User: The target is a DUF177 domain-containing protein from an Eisenbacteria bacterium, possibly just one domain of it.

Target sequence: MDPHAPFLLRLSTVEEGESHREMVGSPEELAFQGDGFEPEGPISFRARIYRIGDRMEIRGPVRTKVRQTCGRCLEPVVSEVEAEVRVFAEPPDSRDPREREEVREDDLGIVYHDGQSVDLTDEVRQVLLVEVPWHPTCREDCRGLCPRCGANRNGDGCACTEDPVDPRWRALLDLREKAEE

Starting minibinder: QRYISYYELYKVAKEFALEYREEARENGKASEEELEKELEELLEEYEGYSKSAKENVLKKVIRKAFQ

Predicted starting complex, target first:
């Protein structure tokens, strides 16, 4: 439970005006987990910070990798996931639930700091989760599995002989394959 | 009472869209405009998010649901 330190920003270390920070954490440290994928590496955030007094805007790309199952051939696939963080950190005595609702345009969030640090863990986790693919493919031209024997058609593993197919059936098969993309 | 995280808002929309798509396949009727309208109505029930944030969720879900 100890360190949410990778994505904890200490105010005493943040200069007035513009500065930059790179933060790296593990999926475990961010509780980065969900349905349909496995984490496949560290989570990195390259933040630009604009500070004025005890308020700051923190923005930049966050990146990681996830492992999933190809939607066509069922082989493992590793996808790069990139999301954009943009949060506005405010002091605790400025909290007004209704005002925060009005400031959430364009995915902008408000994080309230405790006067000492800003914890970005929840925001980083959430923007990444939203960007995880629903049905990734291992490659754009993945041929999938043979409908007859189940072999992976991207290699030399299928020995099924091609039987003649009525052109009308061929057209239907092509439409079905496009619809499942 | 219905304050949820941004990811939970996205999941609500995603699950709705997946269910809609399955029903549309069974009924042979699917409309991006209809799903968009229903998602707008669904997401309006959640407070704590701007119209722009909800629109972003809706656009992401629609794009993934229809290609």
């Amino acid at each position: 439970m100890d360190p949410h330190a990778p994505f904890l920003l200490r105010l005493s270390t943040v200069e007035e005006g513009e500065s930059h920070r790179e933060m790296v954490g593990s999926p475990e440290e961010l509780a980065f987990q969900g349905d349909g994928f496995e984490p496949e590496g560290p989570i990195s955030f390259r933040a630009r910070i604009y500070r004025i007094g005890d308020r700051m805007e923190i923005r930049g790309p966050v990146r990681t990798k996830v492992r999933q199952t190809c939607g066509r051939c069922l082989e493992p696939v590793v996808s790069e996931v990139e999301a954009e963080v943009r949060v506005f950190a405010e002091p605790p005595d400025s909290r007004d639930p209704r005002e925060r609702e009005e400031v959430r345009e364009d995915d902008l969030g408000i994080v309230y700091h405790d006067g000492q640090s800003v914890d970005l863990t929840d925001e980083v986790r959430q923007v990444l989760l939203v960007e995880v693919p629903w049905h990734p493919t291992c490659r754009e031209d993945c041929r999938g599995l043979c409908p007859r024997c189940g072999a992976n058609r991207n290699g030399d593993g299928c020995a099924c002989t091609e039987d003649p197919v009525d052109p009308r059936w061929r057209a239907l098969l092509d439409l079905r394959e496009k619809a499942e993309e | 009472q219905r304050y949820i995280s941004y990811y939970e808002l996205y999941k609500v929309a995603k699950e709705f869209a997946l269910e809609y798509r399955e029903e549309a396949r069974e009924n042979g009727k699917a409309s991006e405009e209809e799903l968009e309208k229903e998602l707008e109505e669904l997401l309006e029930e959640y407070e704590g998010y701007s119209k722009s944030a909800k629109e972003n969720v809706l656009k992401k879900v629609i794009r993934k649901a229809f290609q």

All structures and binding outcomes here are computed predictions, not lab measurements.

How do the binder mutations Y7Q and K64L rate together? Y7 lies against target Q126 and L129, with a backbone hydrogen bond to Q126. K64 rests on target W134 and hydrogen-bonds to the backbone of V130 and V132.

Model: Harmful, most likely. The variant has no reliable predicted pose. Losing either the aromatic ring or the lysine's hydrogen bonds could be responsible. The starting design remains the template.

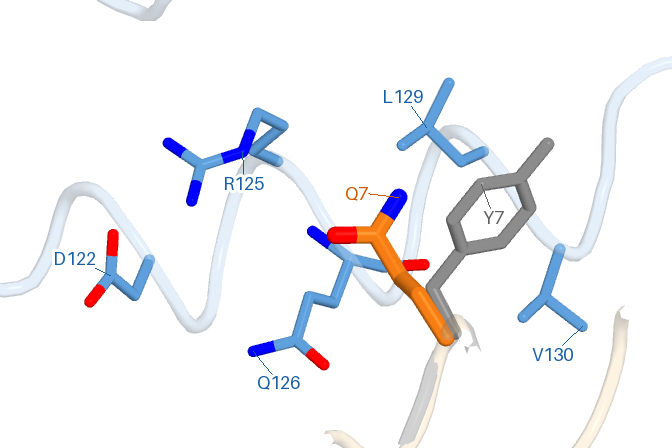
Y7Q laid onto the earlier pose near target Q126 and L129, with the old side chain gray, the new one orange and target residues blue. Throughout, dashed lines are the polar contacts of just the one model drawn; some don't hold up in repeat predictions, and the text doesn't count them.

User: Which direction does binding move with Y7R and K64R, at the same two positions?

Model: Downward, by prediction, again without a dependable pose. Arginine keeps the charge at 64, but both pairs remove Y7, so that tyrosine may matter. Neither isolates it.

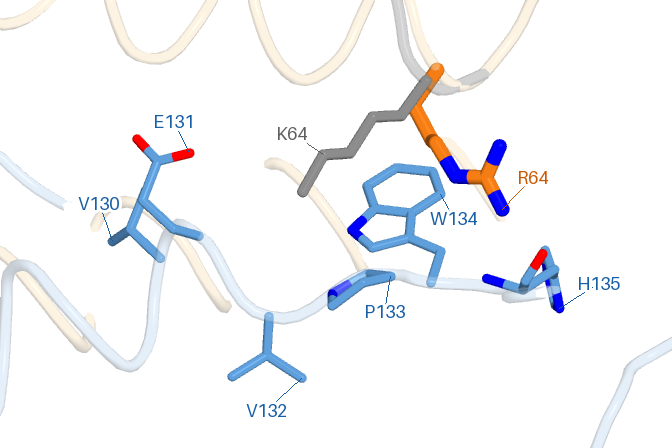
K64R laid onto the earlier pose, beside target V130 through H135.

User: Are R21L, A53M and R63K together a downgrade? R21 only grazes target H135, A53 grazes target D107, and R63 has no stable partner.

Model: No, a large predicted upgrade, and this becomes the template. None of the new side chains holds a steady contact, though binder S52 now meets target D106 and K64 packs against target E131. The contacts don't explain so large a gain.

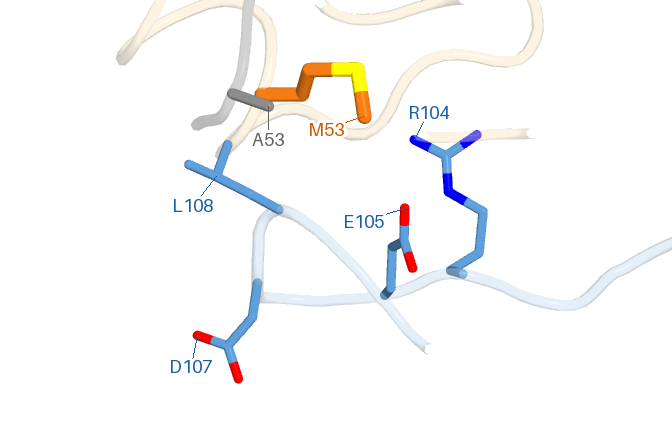
A53M near target R104, E105, D107 and L108.

User: How do S50T and K64A change affinity? S50 touches target E105 and bonds to its backbone. K64 packs against target E131 and W134 and bonds to the backbone of E131 and V132.

Model: They probably lower it. The pose shifts, with T50 still touching E105 and A64 touching W134. Both positions lose their hydrogen bonds, a plausible source of the cost.

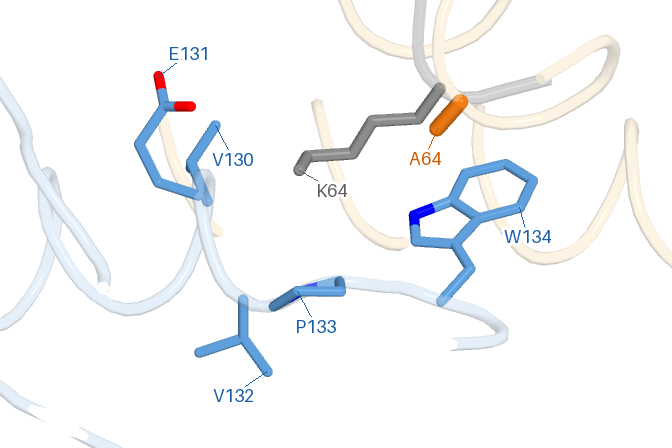
K64A beside target V130 through W134.

User: If built, would a variant with Y10R and S52R beat the template? Y10 sits on target V130 and hydrogen-bonds to its backbone and to W134. S52 lies against target D106.

Model: Probably not; it is predicted to fall far short, with no trustworthy pose. Arginine may be a poor substitute for a ring on that hydrophobic patch, or too bulky at 52.

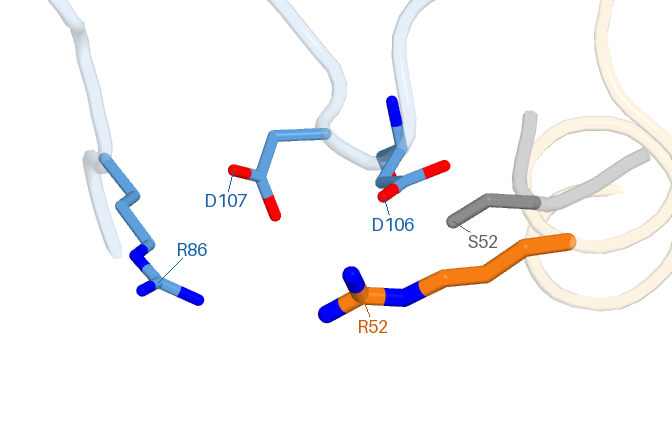
S52R laid onto the earlier pose, near target R86, D106 and D107.

User: How do N56R and K64Q rate? N56 has no steady partner, while K64 still holds target E131, V132 and W134.

Model: Beneficial, most likely, and both enter the template. R56 forms a salt bridge with target E123. Q64 stays on W134 and bonds to the backbone of V130 and V132, although binder S52 leaves D106. The new charge pair could help, as could an amide that bonds to backbone without burying a charge.

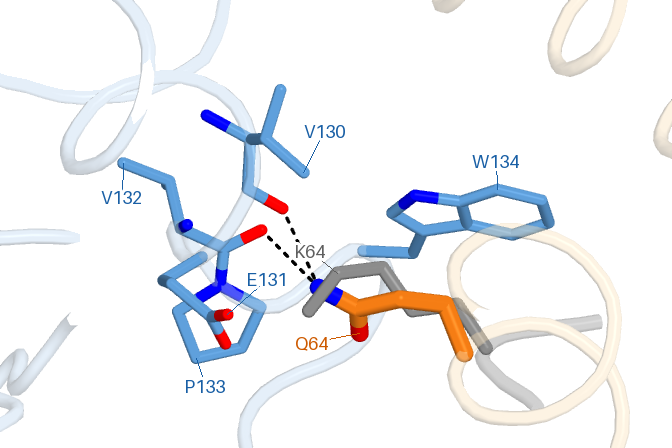
K64Q beside target V130 through W134.

User: Which way does binding go with A17F and Q64F? Both current residues touch target W134, and Q64 has those backbone bonds.

Model: Sharply downward in the prediction. Both rings reach W134, and F64 also meets target E131 and P133, but the pose shifts and binder S50 leaves target E105. Phenylalanine cannot supply the glutamine's hydrogen bonds, and the added bulk may crowd the site.

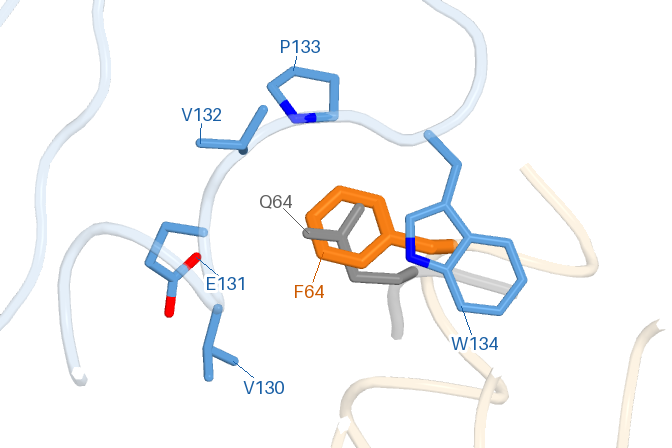
Q64F beside target E131, P133 and W134.

User: Should A17P with R56Q count as a downgrade? A17 touches target W134, and R56 pairs with target E123.

Model: Yes, a large predicted downgrade, with no reliable pose. Proline may disrupt the binder's first helix, and glutamine cannot form a salt bridge. Their effects can't be separated.

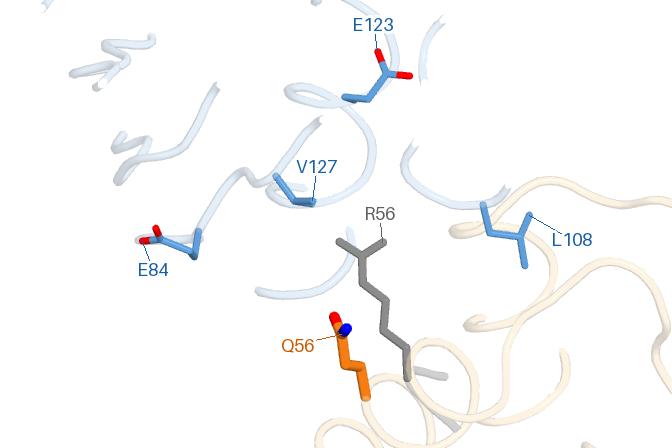
R56Q near target E84, L108, E123 and V127.

User: What does K14D do to affinity? K14 lies against target W134.

Model: It probably lowers it greatly, and no convincing pose emerges. This single mutation shows that position 14 is sensitive. Lysine's long carbon chain can cover a tryptophan ring, whereas short, negative aspartate likely cannot.

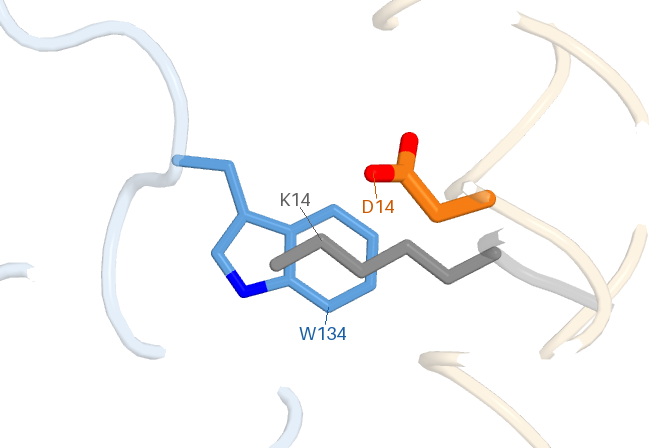
K14D beside target W134.

User: Would K60Q beat the template? K60 packs against target V130 and E131 and forms a salt bridge with E131.

Model: Most likely, yes, so it is carried forward. Q60 stays on V130 and hydrogen-bonds to its backbone and to E131, while binder K63 takes over the salt bridge. The binder seems to gain hydrogen bonds without giving up the charge pair.

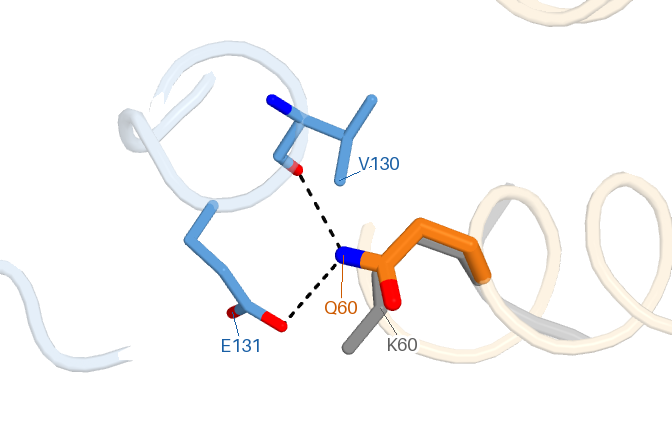
K60Q beside target V130 and E131.

User: How does Y3F rate? Y3, near the binder's N-terminus, touches target V103.

Model: Neutral, most likely, so the template stays. F3 has no steady contact, and binder K51 loses a backbone hydrogen bond to target E105. Neither contact appears essential.

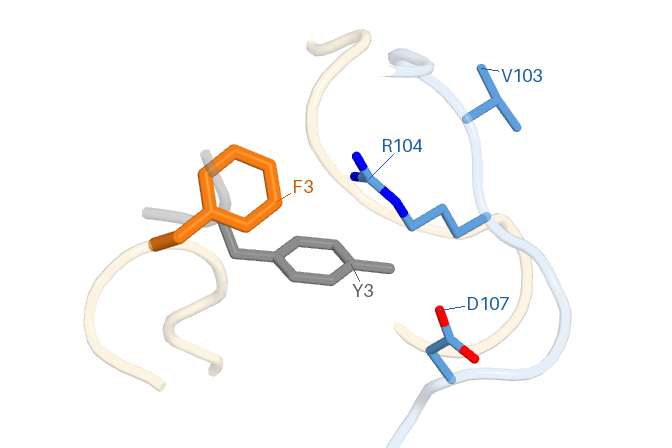
Y3F near target V103, R104 and D107.

User: Where does binding move with E19A? E19 has no stable contact with the target.

Model: Nowhere; the prediction stays flat. A19 makes no steady contact either, as expected away from the interface. The K51 bond disappears here too, suggesting that it is marginal.

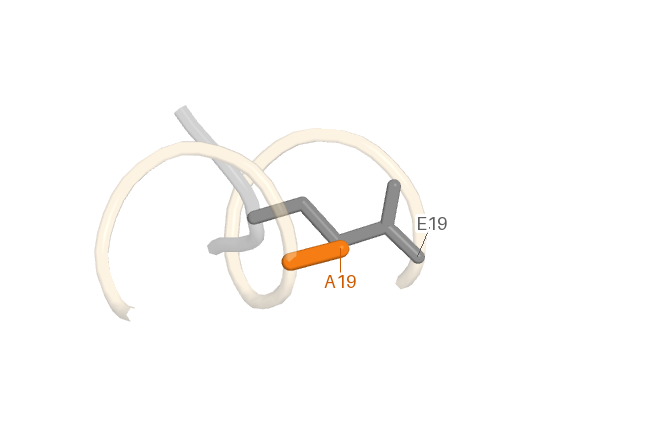
E19A, with no target residue close enough to draw.

User: Is Y3F with S52A a downgrade? Y3 touches target V103, and S52 now just brushes target E105 and L108.

Model: No, essentially a lateral move in the prediction. Neither new residue keeps a steady contact. The pose shifts, binder S5 loses its hydrogen bond to target Q126, and S50 and K51 let go of E105. These peripheral contacts seem dispensable in this template.

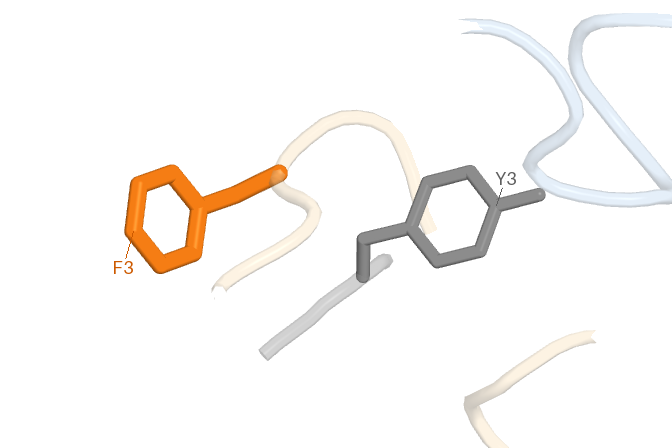
Y3F with the old binder laid onto the new pose, and no target residue near enough to draw.

User: How does affinity respond to E38R with S52A? E38, in the second helix, has no steady partner, and S52 has those faint contacts.

Model: It probably stays unchanged. R38 finds no partner, A52 brushes the same residues as serine, and the K51 bond drops out again. The charge reversal is presumably too remote to matter.

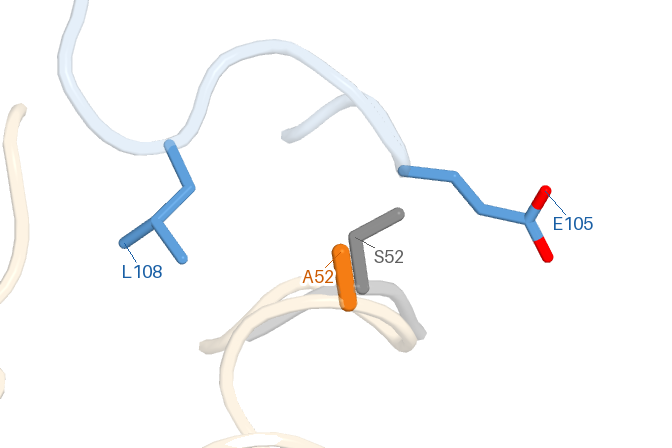
S52A near target E105 and L108.

User: Would Y3F with G48A outperform the template? Y3 rests on target V103, which G48 only skims.

Model: Probably not; they'd be even. Neither replacement holds the target. Binder M53 picks up target D107 while the K51 bond is lost, apparently minor changes at the edge of the site.

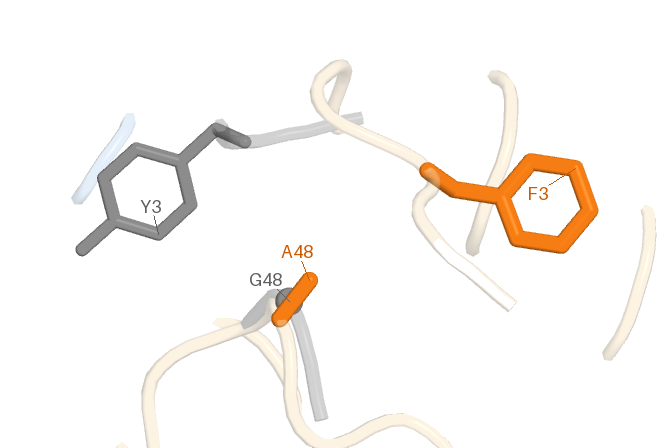
Y3F and G48A with the old binder laid onto the new pose, and no target residue near enough to draw.

User: How do Y3F and Y49Q rate? Y3 contacts target V103, and Y49 is only lightly in touch with it.

Model: Beneficial, most likely, and both join the template. Neither new residue has a steady partner, and the K51 bond is lost. Since Y3F alone is neutral, Y49Q is the likelier cause, but the contacts don't show why.

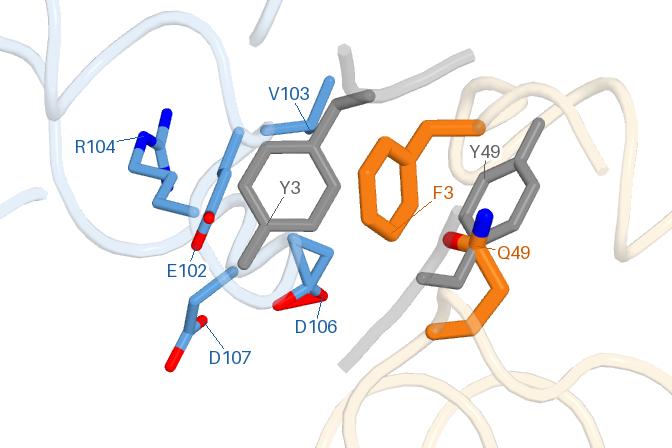
Y3F and Y49Q near target E102, V103, R104, D106 and D107.

User: Which direction does binding take with F3Y and G48A? Neither F3 nor G48 now has a steady target contact.

Model: Upward, by prediction, making this the template. The pose shifts and Y3 lands on target P97, while A48 stays free. Binder Y6 gains target V127, and Q49 packs against target I110 and bonds to its backbone. Lost are the Y10 bond to V130, the A17 contact with W134 and the R56 salt bridge. The new seating may more than repay those losses, but neither mutation can be credited alone.

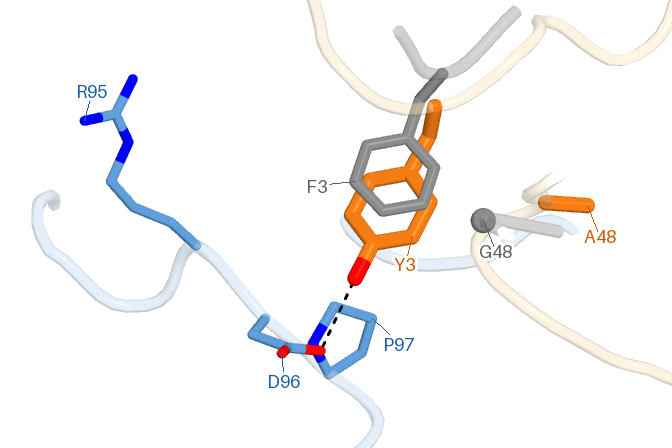
F3Y and G48A with the old binder laid onto the new pose, near target R95, D96 and P97.

User: Is K14Y with A48G a downgrade? K14 lies on target W134, and A48 has no stable partner.

Model: Yes, a predicted downgrade. Y14 still touches W134 and G48 skims target V103, but the pose shifts. Binder Y3 gains target I110 and Y7 gains V130, while S5 and Y6 lose their hydrogen bonds to Q126 and Y6 leaves L108. A bulkier 14 or a more flexible loop could be unseating the first helix.

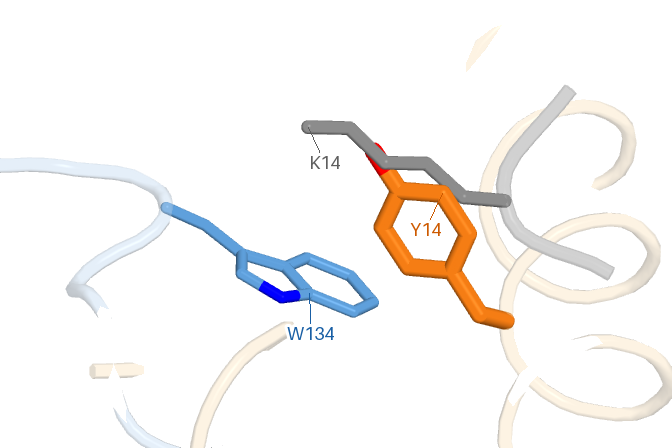
K14Y beside target W134.

User: Which design comes out best, and what does this target want?

Model: The best carries R21L, G48A, Y49Q, A53M, N56R, K60Q, R63K and K64Q, with tyrosine restored at 3. It has a confident modelled interface and is predicted to bind far better than the start.

Final sequence: QRYISYYELYKVAKEFALEYLEEARENGKASEEELEKELEELLEEYEAQSKSMKERVLKQVIKQAFQ

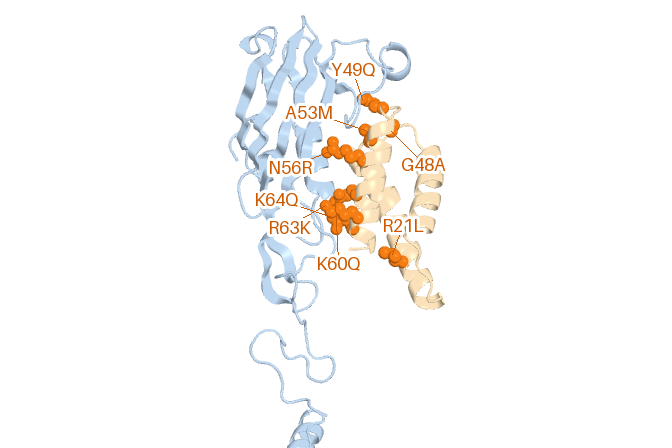
The final complex, with the target pale blue, the binder pale orange and side chains that differ from the start as orange spheres.

The predictions favor covering the target's hydrophobic surface from Q126 to W134. Binder Y6, Y7 and Y10 lay aromatic rings along Q126, V127, L129 and V130, while K14, L18, V61 and A65 surround W134 with aliphatic carbon. Glutamines at 60 and 64 bond to exposed target backbone at V130, V132 and W134, though only the benefit at 60 is isolated.

Around target R104 to I110, the final model uses polar Q49, S50, S52 and R56 for backbone hydrogen bonds, with M53 and R56 against L108. This edge appears more adaptable, and binder positions 19 and 38 tolerate the changes tried.

The clearest thing to avoid is aspartate at 14. With less certainty, since they come in pairs, the predictions also disfavor replacing Y7 or Y10, putting proline or a bulky ring at 17, and placing a side chain that cannot hydrogen-bond at 64.